Mutating an antibody Fv against ApaG

The target is the Co2+/Mg2+ efflux protein ApaG from Flavobacteriales: MVTRITSGIKISVETQYKGRFVSSDGPLWVFHYHVTITNQGDRAVKLLRRQWNIWDSGAAPTEVEGDGVIGLQPEMSPGESHSYQSGCHLRSGIGYMRGAYRMRDLVTGNFFEVAIPLFQLIAPQRMN

The starting Fv, numbered sequentially along each chain, is: VH: QVQLQQPGSELVRPGASVKLSCKASGYSLFELTVHWVKQRPGQGLEWIGNIIIVLDDTNYNEKFKRKATLTVDTSSNTAYMELSSLTSEDSAVYFCTVTELYYWGQGTSVTVSS VL: DVVMTQTPLSLPVSLGDQASISCRSSQSLVKKNEKADLHWYLQKPGQSPKLLIYKVSKRQSGVPDRFSGSGSGTDFTLKISRVEAEDLGVYFCSQSQKKPYTFGGGTKLEIK

The predicted pose of the binder on its target:
């Protein structure tokens, strides 16, 4: 588990390797990741956009961005958390993800960025 | 915000199968949970199951486990539900909905008649 | 299965009245550090359900502030402070916390 706090917003990420699967385009290494976002500040916030950078030793790096997370732009009052699970399919057993969320302070209306800590995606066989 | 498009109606014969579509725009179904819900006239809503491609996860309400098969074609961003061995009890409106049942398609009215 | 019991089944009102709809779950819907996955919808004739309130008390974008949700554990309430004609229809609660996900039986809000 990796954790980072930006402007009172705590991001925690846990990962799980799910296995290597054969697809029509070759093997895929499947990882799940569980994100917990905790508002440790004293004002309500709203997650607006996500931005991910994905490094894969077996492919070109990719960037994913868009509105929300899993189709939702969650609002979090002080002390509230929002959790979600997603996954990443790599073309190798070695990579990492990192990124940021664009947030809005619902009291002031100001936008701010919250860093997503880098987390590794490494299949157990590759850790030797 | 994700948008979900479903065909308006399907007329099918008893004993046949039907494959209902749900085309999404505004977000990839690779990452979204897609649910299906049944509503018969004058009755409540019943959750059939869901599918989450990125997690390799498909879940069925036990009541529908031998009735429905859920799939997603990520290249066309379209979810499907196949209903088999149709009877009059399957005549209903079927909705696709995503996330935590937040955003809904307009539903497909399935009529099973001889 | 978590059974969702909604009352009343029918709620006749005059325009401008306050309305209150109850939803009770057969099991507690407590989540650590998060609101319960308990949601409210309005379904108008011939339409799909439209989300009004998610996670007990959070209003969906575009939903008027005359709609409010509250509750915890097994007891949840949707309130409409001043009913307007566009509010008529059938209200459902749902839980998406424990599989299979389940819905209340509905409450028809209609003019006296």

Every structure and outcome here is a computer prediction, with no laboratory measurement behind it.

Does heavy-chain Y102G + light-chain Y54R confer improved predicted recognition of the target?

Result: Yes, predicted recognition improves, and this becomes the incumbent, the best design so far. Heavy-chain Y102, in CDR-H3, rests against target L72. Glycine gives up that contact, and heavy-chain E100 packs there instead. Light-chain framework position 54 shifts from grazing target E75 to grazing L72. These small exchanges do not explain the gain.

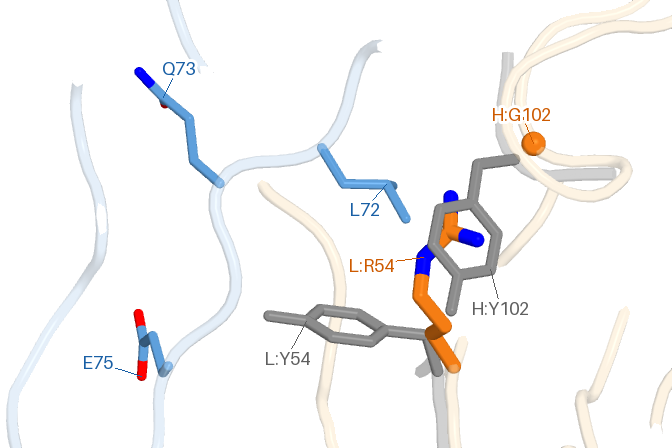
Heavy-chain Y102G + light-chain Y54R near target L72 and E75, with old side chains gray, new ones orange and target residues blue. Throughout, dashed lines are the polar contacts of just the one model drawn; the discussion ignores those that don't recur across predictions.

Is predicted binding worse or better with heavy-chain L55G + T99S + light-chain R54S?

Result: Much worse, so the incumbent stays. In it, heavy-chain L55 of CDR-H2 lies against target H32, Q85 and S86, heavy-chain T99 of CDR-H3 meets target G71 and L72, and light-chain R54 brushes L72. The variant cannot be placed reliably. Shrinking all these side chains probably removes too much packing surface.

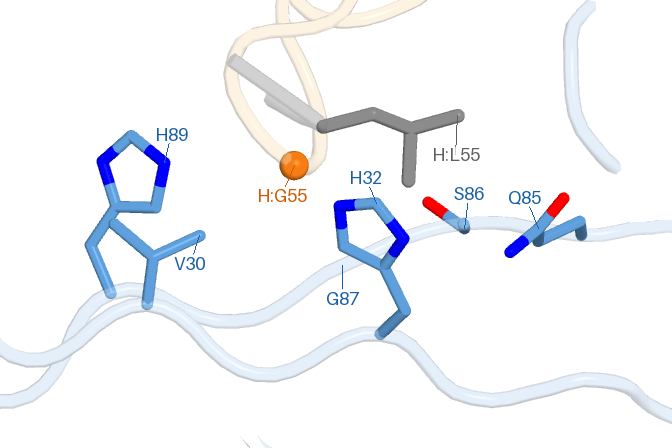
Heavy-chain L55G, overlaid on the earlier pose, near target H32, Q85 and S86.

Does heavy-chain V54R + L55M + G102Y give better predicted affinity than the incumbent has?

Result: Yes, better predicted affinity, and all three mutations carry forward. In CDR-H2, R54 keeps valine's packing on target G87 and backbone hydrogen bond to target H89, and adds a bond to the G87 backbone. Flexible, hydrophobic M55 preserves leucine's contacts, including a backbone bond to target H32. Y102 takes target L72 back from heavy-chain E100.

Heavy-chain Y27 and T99 and light-chain E34 also gain bonds to the target backbone, while heavy-chain F30 leaves H89. The added hydrogen bonds may account for the gain, but no single mutation can claim it.

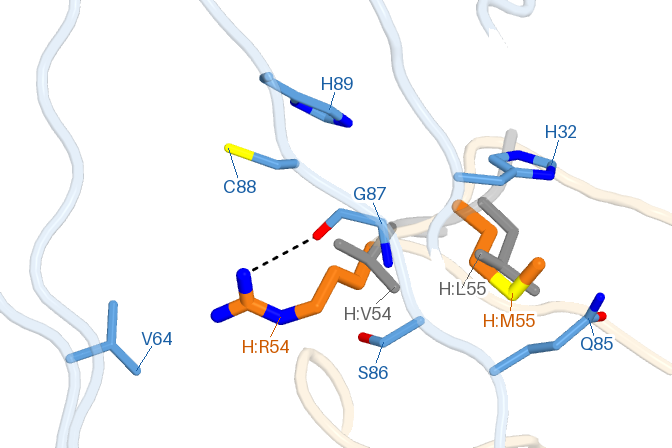
Heavy-chain V54R + L55M near target H32, Q85, S86, G87 and H89.

Does heavy-chain Y27I + T99Y improve predicted recognition?

Result: No, predicted recognition worsens sharply, and both mutations are dropped. Heavy-chain Y27, in CDR-H1, hydrogen-bonds to target R50 and the D67 backbone and leans on G71; isoleucine holds none of these. Bulky Y99 reaches target G71 but loses threonine's bond to the I70 backbone and its packing on L72. Heavy-chain Y102 also leaves L72, where light-chain R54 settles. Losing polar anchors around this target loop is the likely cost.

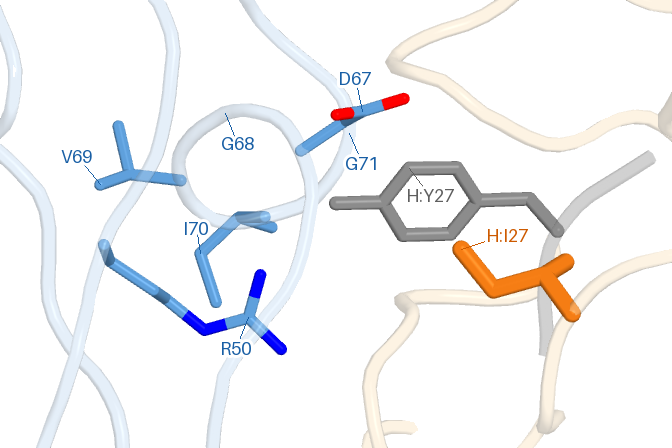
Heavy-chain Y27I near target R50, D67 and G71.

Is binding expected to be worse or better with heavy-chain E31P + L32V?

Result: Far worse in the prediction; the incumbent stands. In CDR-H1, E31 forms a salt bridge with target R50, while L32 skims target I70 and G71. The variant has no dependable pose. Proline removes the negative charge and constrains the backbone, either of which could unsettle the loop, though valine may contribute.

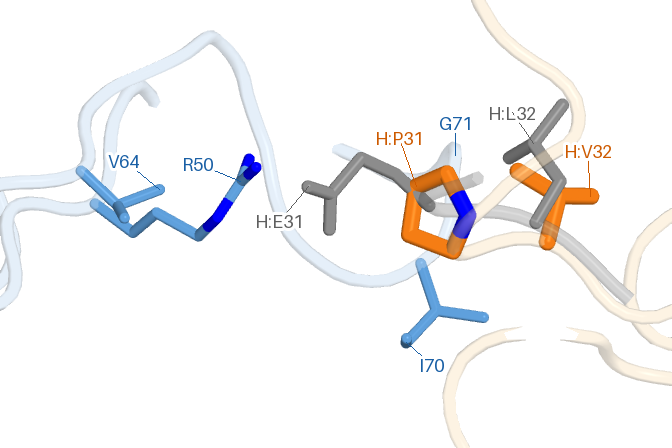
Heavy-chain E31P + L32V near target R50, I70 and G71.

Does heavy-chain Y27H + Y102W give better modelled affinity than the incumbent has?

Result: No, poorer modelled affinity, and neither is kept. Histidine, shorter than tyrosine, only grazes target D67 and loses the hydrogen bonds, and heavy-chain T99 releases the target I70 backbone. Tryptophan still covers target L72, so the visible losses point more toward position 27.

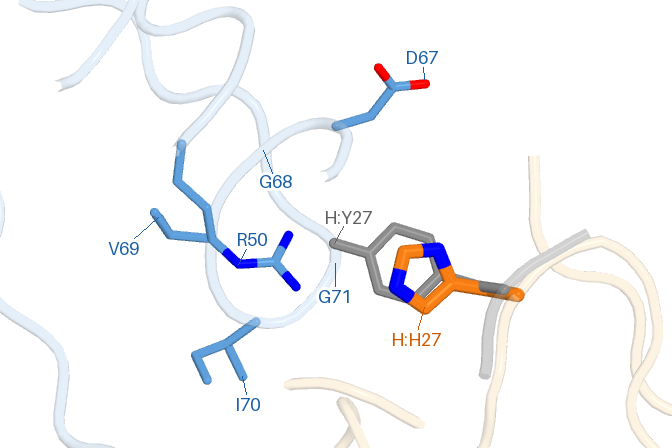
Heavy-chain Y27H near target R50, D67 and G71.

Does heavy-chain I53E + light-chain E34Y confer improved predicted recognition?

Result: No, predicted recognition falls steeply, and the incumbent remains. Light-chain E34, in CDR-L1, hydrogen-bonds to target S83 and the backbone of H82 and S83. Tyrosine still packs on target S81 and H82 but makes none of those bonds, suggesting that this strand suits a carboxylate. Heavy-chain position 53, in CDR-H2, skims target H89 with either residue, and heavy-chain F30 regains contact there.

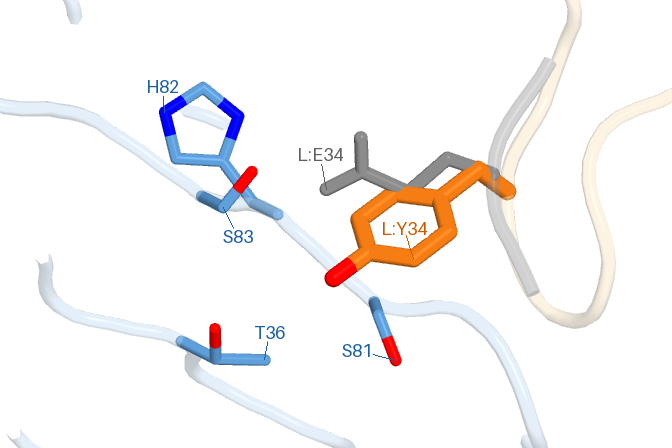
Light-chain E34Y near target S81, H82 and S83.

Is predicted binding worse or better with heavy-chain T99K + light-chain K58N?

Result: Much worse; both are discarded. Heavy-chain K99 touches target G71 in place of threonine's I70 backbone bond and L72 packing. Heavy-chain Y27 and Y102 lose packing too, with E100 moving onto L72. In CDR-L2, neutral N58 cannot reproduce lysine's salt bridge to target E80. Either site could explain the decline.

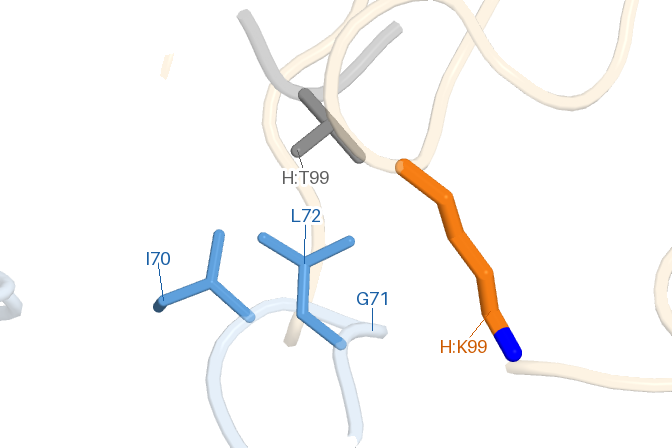
Heavy-chain T99K near target I70, G71 and L72.

Does heavy-chain L32Y + R54G + Y102W raise predicted affinity above the incumbent's?

Result: No, predicted affinity is far poorer, and the incumbent holds. No reliable pose emerges. Glycine removes the arginine side chain beside target G87, while larger rings enter where L32 skims target I70 and G71 and where Y102 meets target L72. Lost contact and crowding are both plausible.

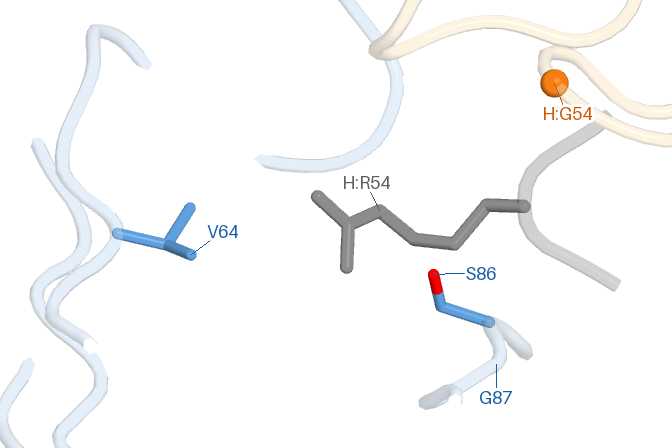
Heavy-chain R54G, overlaid on the earlier pose, near target S86 and G87.

Does heavy-chain Y27N + E31D + Y102F improve predicted recognition?

Result: No; predicted recognition is essentially unaffected, and the incumbent is retained. D31 keeps the salt bridge to target R50, and F102 covers target L72 without needing a hydroxyl. Yet N27 loses all of tyrosine's contacts, heavy-chain R54 drops its G87 bond, and light-chain R54 replaces heavy-chain T99 against L72. The contacts leave the tie unexplained, but it shows that Y27 can be spared in some combinations.

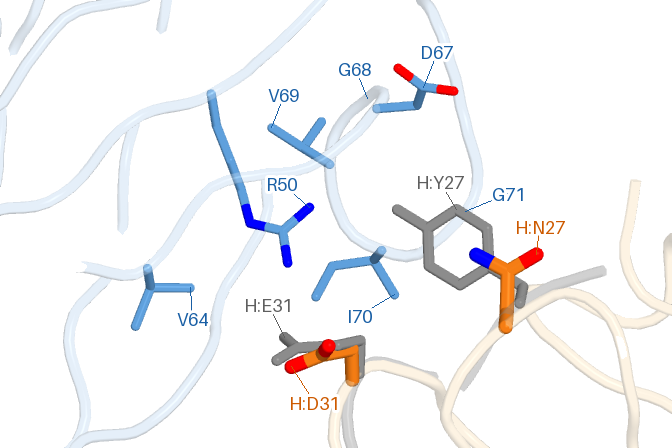
Heavy-chain Y27N + E31D near target R50, D67 and G71.

Is modelled binding worse or better with heavy-chain R54Q + light-chain E34G?

Result: Far worse, so neither carries forward. The variant finds no trustworthy placement. Glutamine shortens and neutralizes the side chain at target G87, and glycine removes the carboxylate facing target S83. Disturbing both chains' polar contacts at once may be too much.

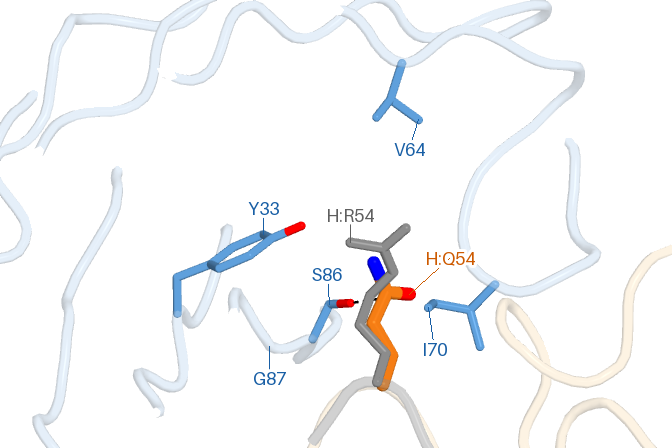
Heavy-chain R54Q near target S86 and G87.

Does heavy-chain Y27F + light-chain K55N give better predicted affinity than the incumbent has?

Result: No, much poorer predicted affinity; the incumbent stays. Phenylalanine lacks tyrosine's hydroxyl and makes no lasting contact with target R50, D67 or G71. In CDR-L2, N55 loses lysine's faint touch on target H82. Heavy-chain T99 and light-chain E34 each lose a bond to the target backbone as well. The ring alone seems unable to substitute for tyrosine, though the light-chain mutation may share the blame.

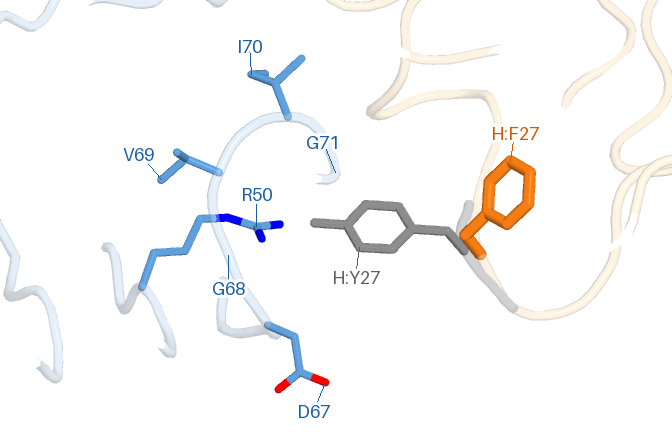
Heavy-chain Y27F near target R50, D67 and G71.

Does heavy-chain D56L + D57E confer improved predicted recognition?

Result: Yes, predicted recognition improves greatly, making this the incumbent. In CDR-H2, D56 only skims target V30 and H89, whereas leucine packs against target F21 and V30. Position 57 goes from no lasting contact to grazing target H32, and heavy-chain I53 gains a backbone bond to H89. Replacing a charge with a hydrophobic side chain beside this nonpolar patch is the likeliest reason, although the mutations are not tested apart.

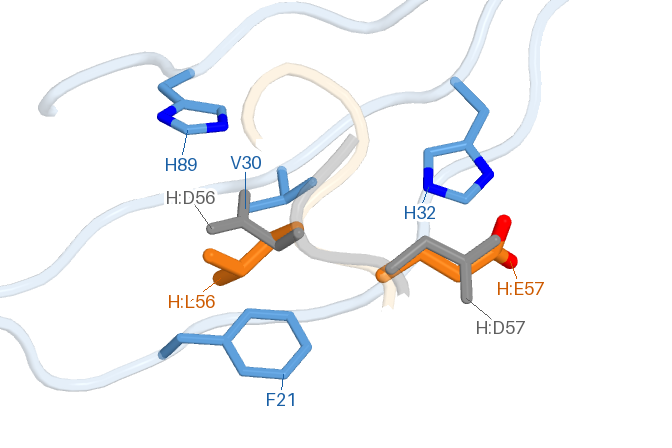
Heavy-chain D56L + D57E near target F21, V30, H32 and H89.

Is predicted binding worse or better with heavy-chain E31Q + L32Y?

Result: Much worse, and both are set aside. Q31 still hydrogen-bonds to target R50, but the charge pairing is gone. Y32 packs on target G71 where leucine met I70, and heavy-chain Y27 loses its hold on D67 and G71, perhaps displaced by the new ring. A new bond from heavy-chain R54 to target S86 apparently cannot compensate.

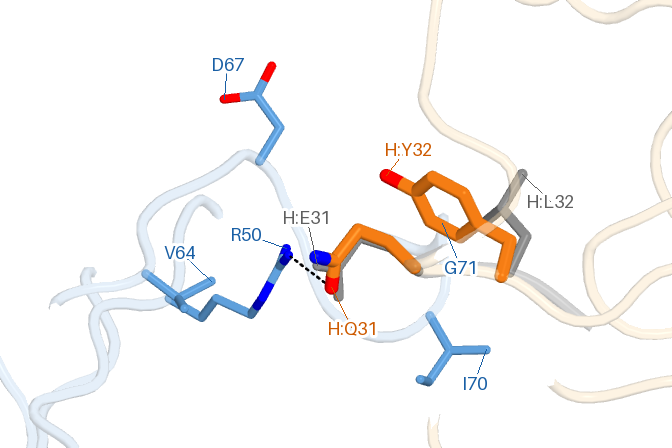
Heavy-chain E31Q + L32Y near target R50, D67, I70 and G71.

Does heavy-chain Y27Q + R54W give better computed affinity than the incumbent has?

Result: No, far poorer computed affinity; the incumbent stands. Q27 merely brushes target R50 and the neighboring loop, without tyrosine's bonds. W54 spreads over target H32, Q85, S86 and G87 but loses the G87 hydrogen bond. Heavy-chain I53 and M55 lose their backbone bonds, even as F30 and E31 gain contacts. Tryptophan may be intruding on methionine's place.

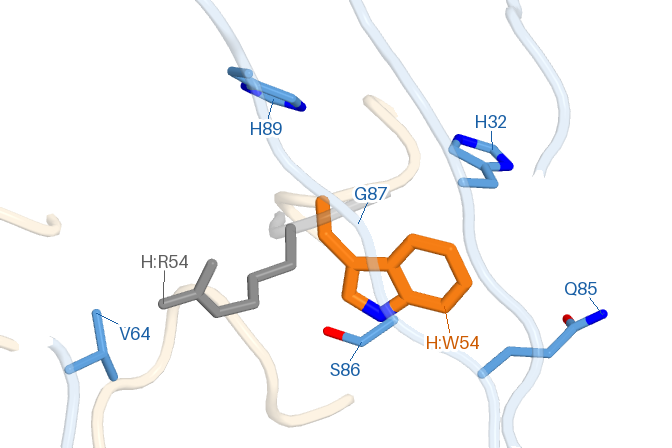
Heavy-chain R54W near target H32, Q85, S86 and G87.

Does heavy-chain E31D + R54Q + light-chain K99N improve predicted recognition?

Result: No, predicted recognition worsens, and none is kept. D31 preserves the salt bridge with target R50. Q54 keeps arginine's packing and backbone bond to target H89, but trades the G87 hydrogen bond for one to S86. Light-chain position 99, in CDR-L3, has no stable target contact before or after. So small a change in contacts does not clearly explain the decline.

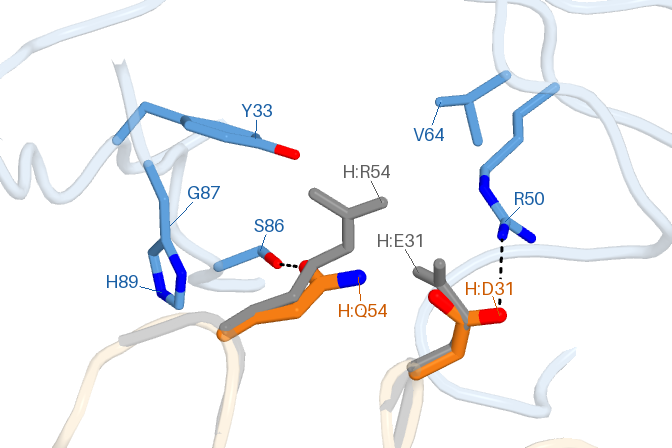
Heavy-chain E31D + R54Q near target R50, S86, G87 and H89.

Is binding predicted to be worse or better with heavy-chain Y27V + I53Y?

Result: Far worse, leaving the incumbent in place. Small, nonpolar V27 loses tyrosine's bonds to target R50, D67 and G71, and heavy-chain T99 releases the I70 backbone. Y53 keeps its backbone bond to target H89 and, with heavy-chain L56, adds packing there. The lost hydrogen bonds probably outweigh that addition.

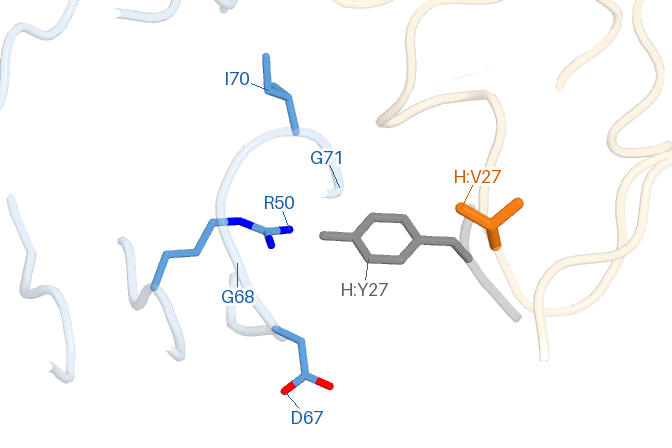
Heavy-chain Y27V near target R50, D67, I70 and G71.

The best design overall carries heavy-chain V54R + L55M + D56L + D57E + light-chain Y54R, with heavy-chain Y102 restored. It is predicted to bind far better than the start, through a confidently modelled interface: VH: QVQLQQPGSELVRPGASVKLSCKASGYSLFELTVHWVKQRPGQGLEWIGNIIIRMLETNYNEKFKRKATLTVDTSSNTAYMELSSLTSEDSAVYFCTVTELYYWGQGTSVTVSS VL: DVVMTQTPLSLPVSLGDQASISCRSSQSLVKKNEKADLHWYLQKPGQSPKLLIRKVSKRQSGVPDRFSGSGSGTDFTLKISRVEAEDLGVYFCSQSQKKPYTFGGGTKLEIK

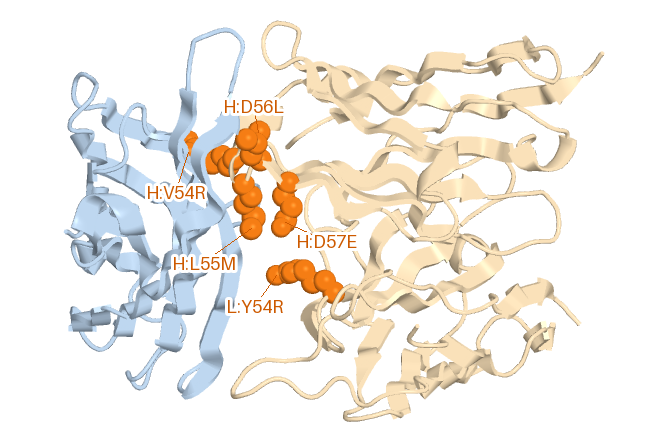
The final complex, with the target pale blue, the binder pale orange and side chains that differ from the start as orange spheres.

What does ApaG want from a binder? Along its strands, the predictions favor hydrophobic side chains at heavy-chain 56, against target F21 and V30, and at heavy-chain 55, against H32, Q85 and S86. They favor arginine at heavy-chain 54 beside target G87, with CDR-H2 backbone bonds to H32 and H89.

Around target R50 and the I70 to L72 loop, they favor an acid at heavy-chain 31, leucine at 32, a small hydrogen-bonding threonine at 99 and tyrosine at 27, although one design ties without that tyrosine. Aromatic rings at heavy-chain 102 cover target L72 but appear optional. On the light chain, they favor E34 at target S83 and K58 opposite target E80, alongside the backbone bond from N33 to target S81.

The predictions disfavor removing those charges, adding bulk at heavy-chain 32 or 99, placing glycine at heavy-chain 54 or 55, and trading hydrogen bonds for packing alone. Because every design combines mutations, each preference for a single position remains an inference.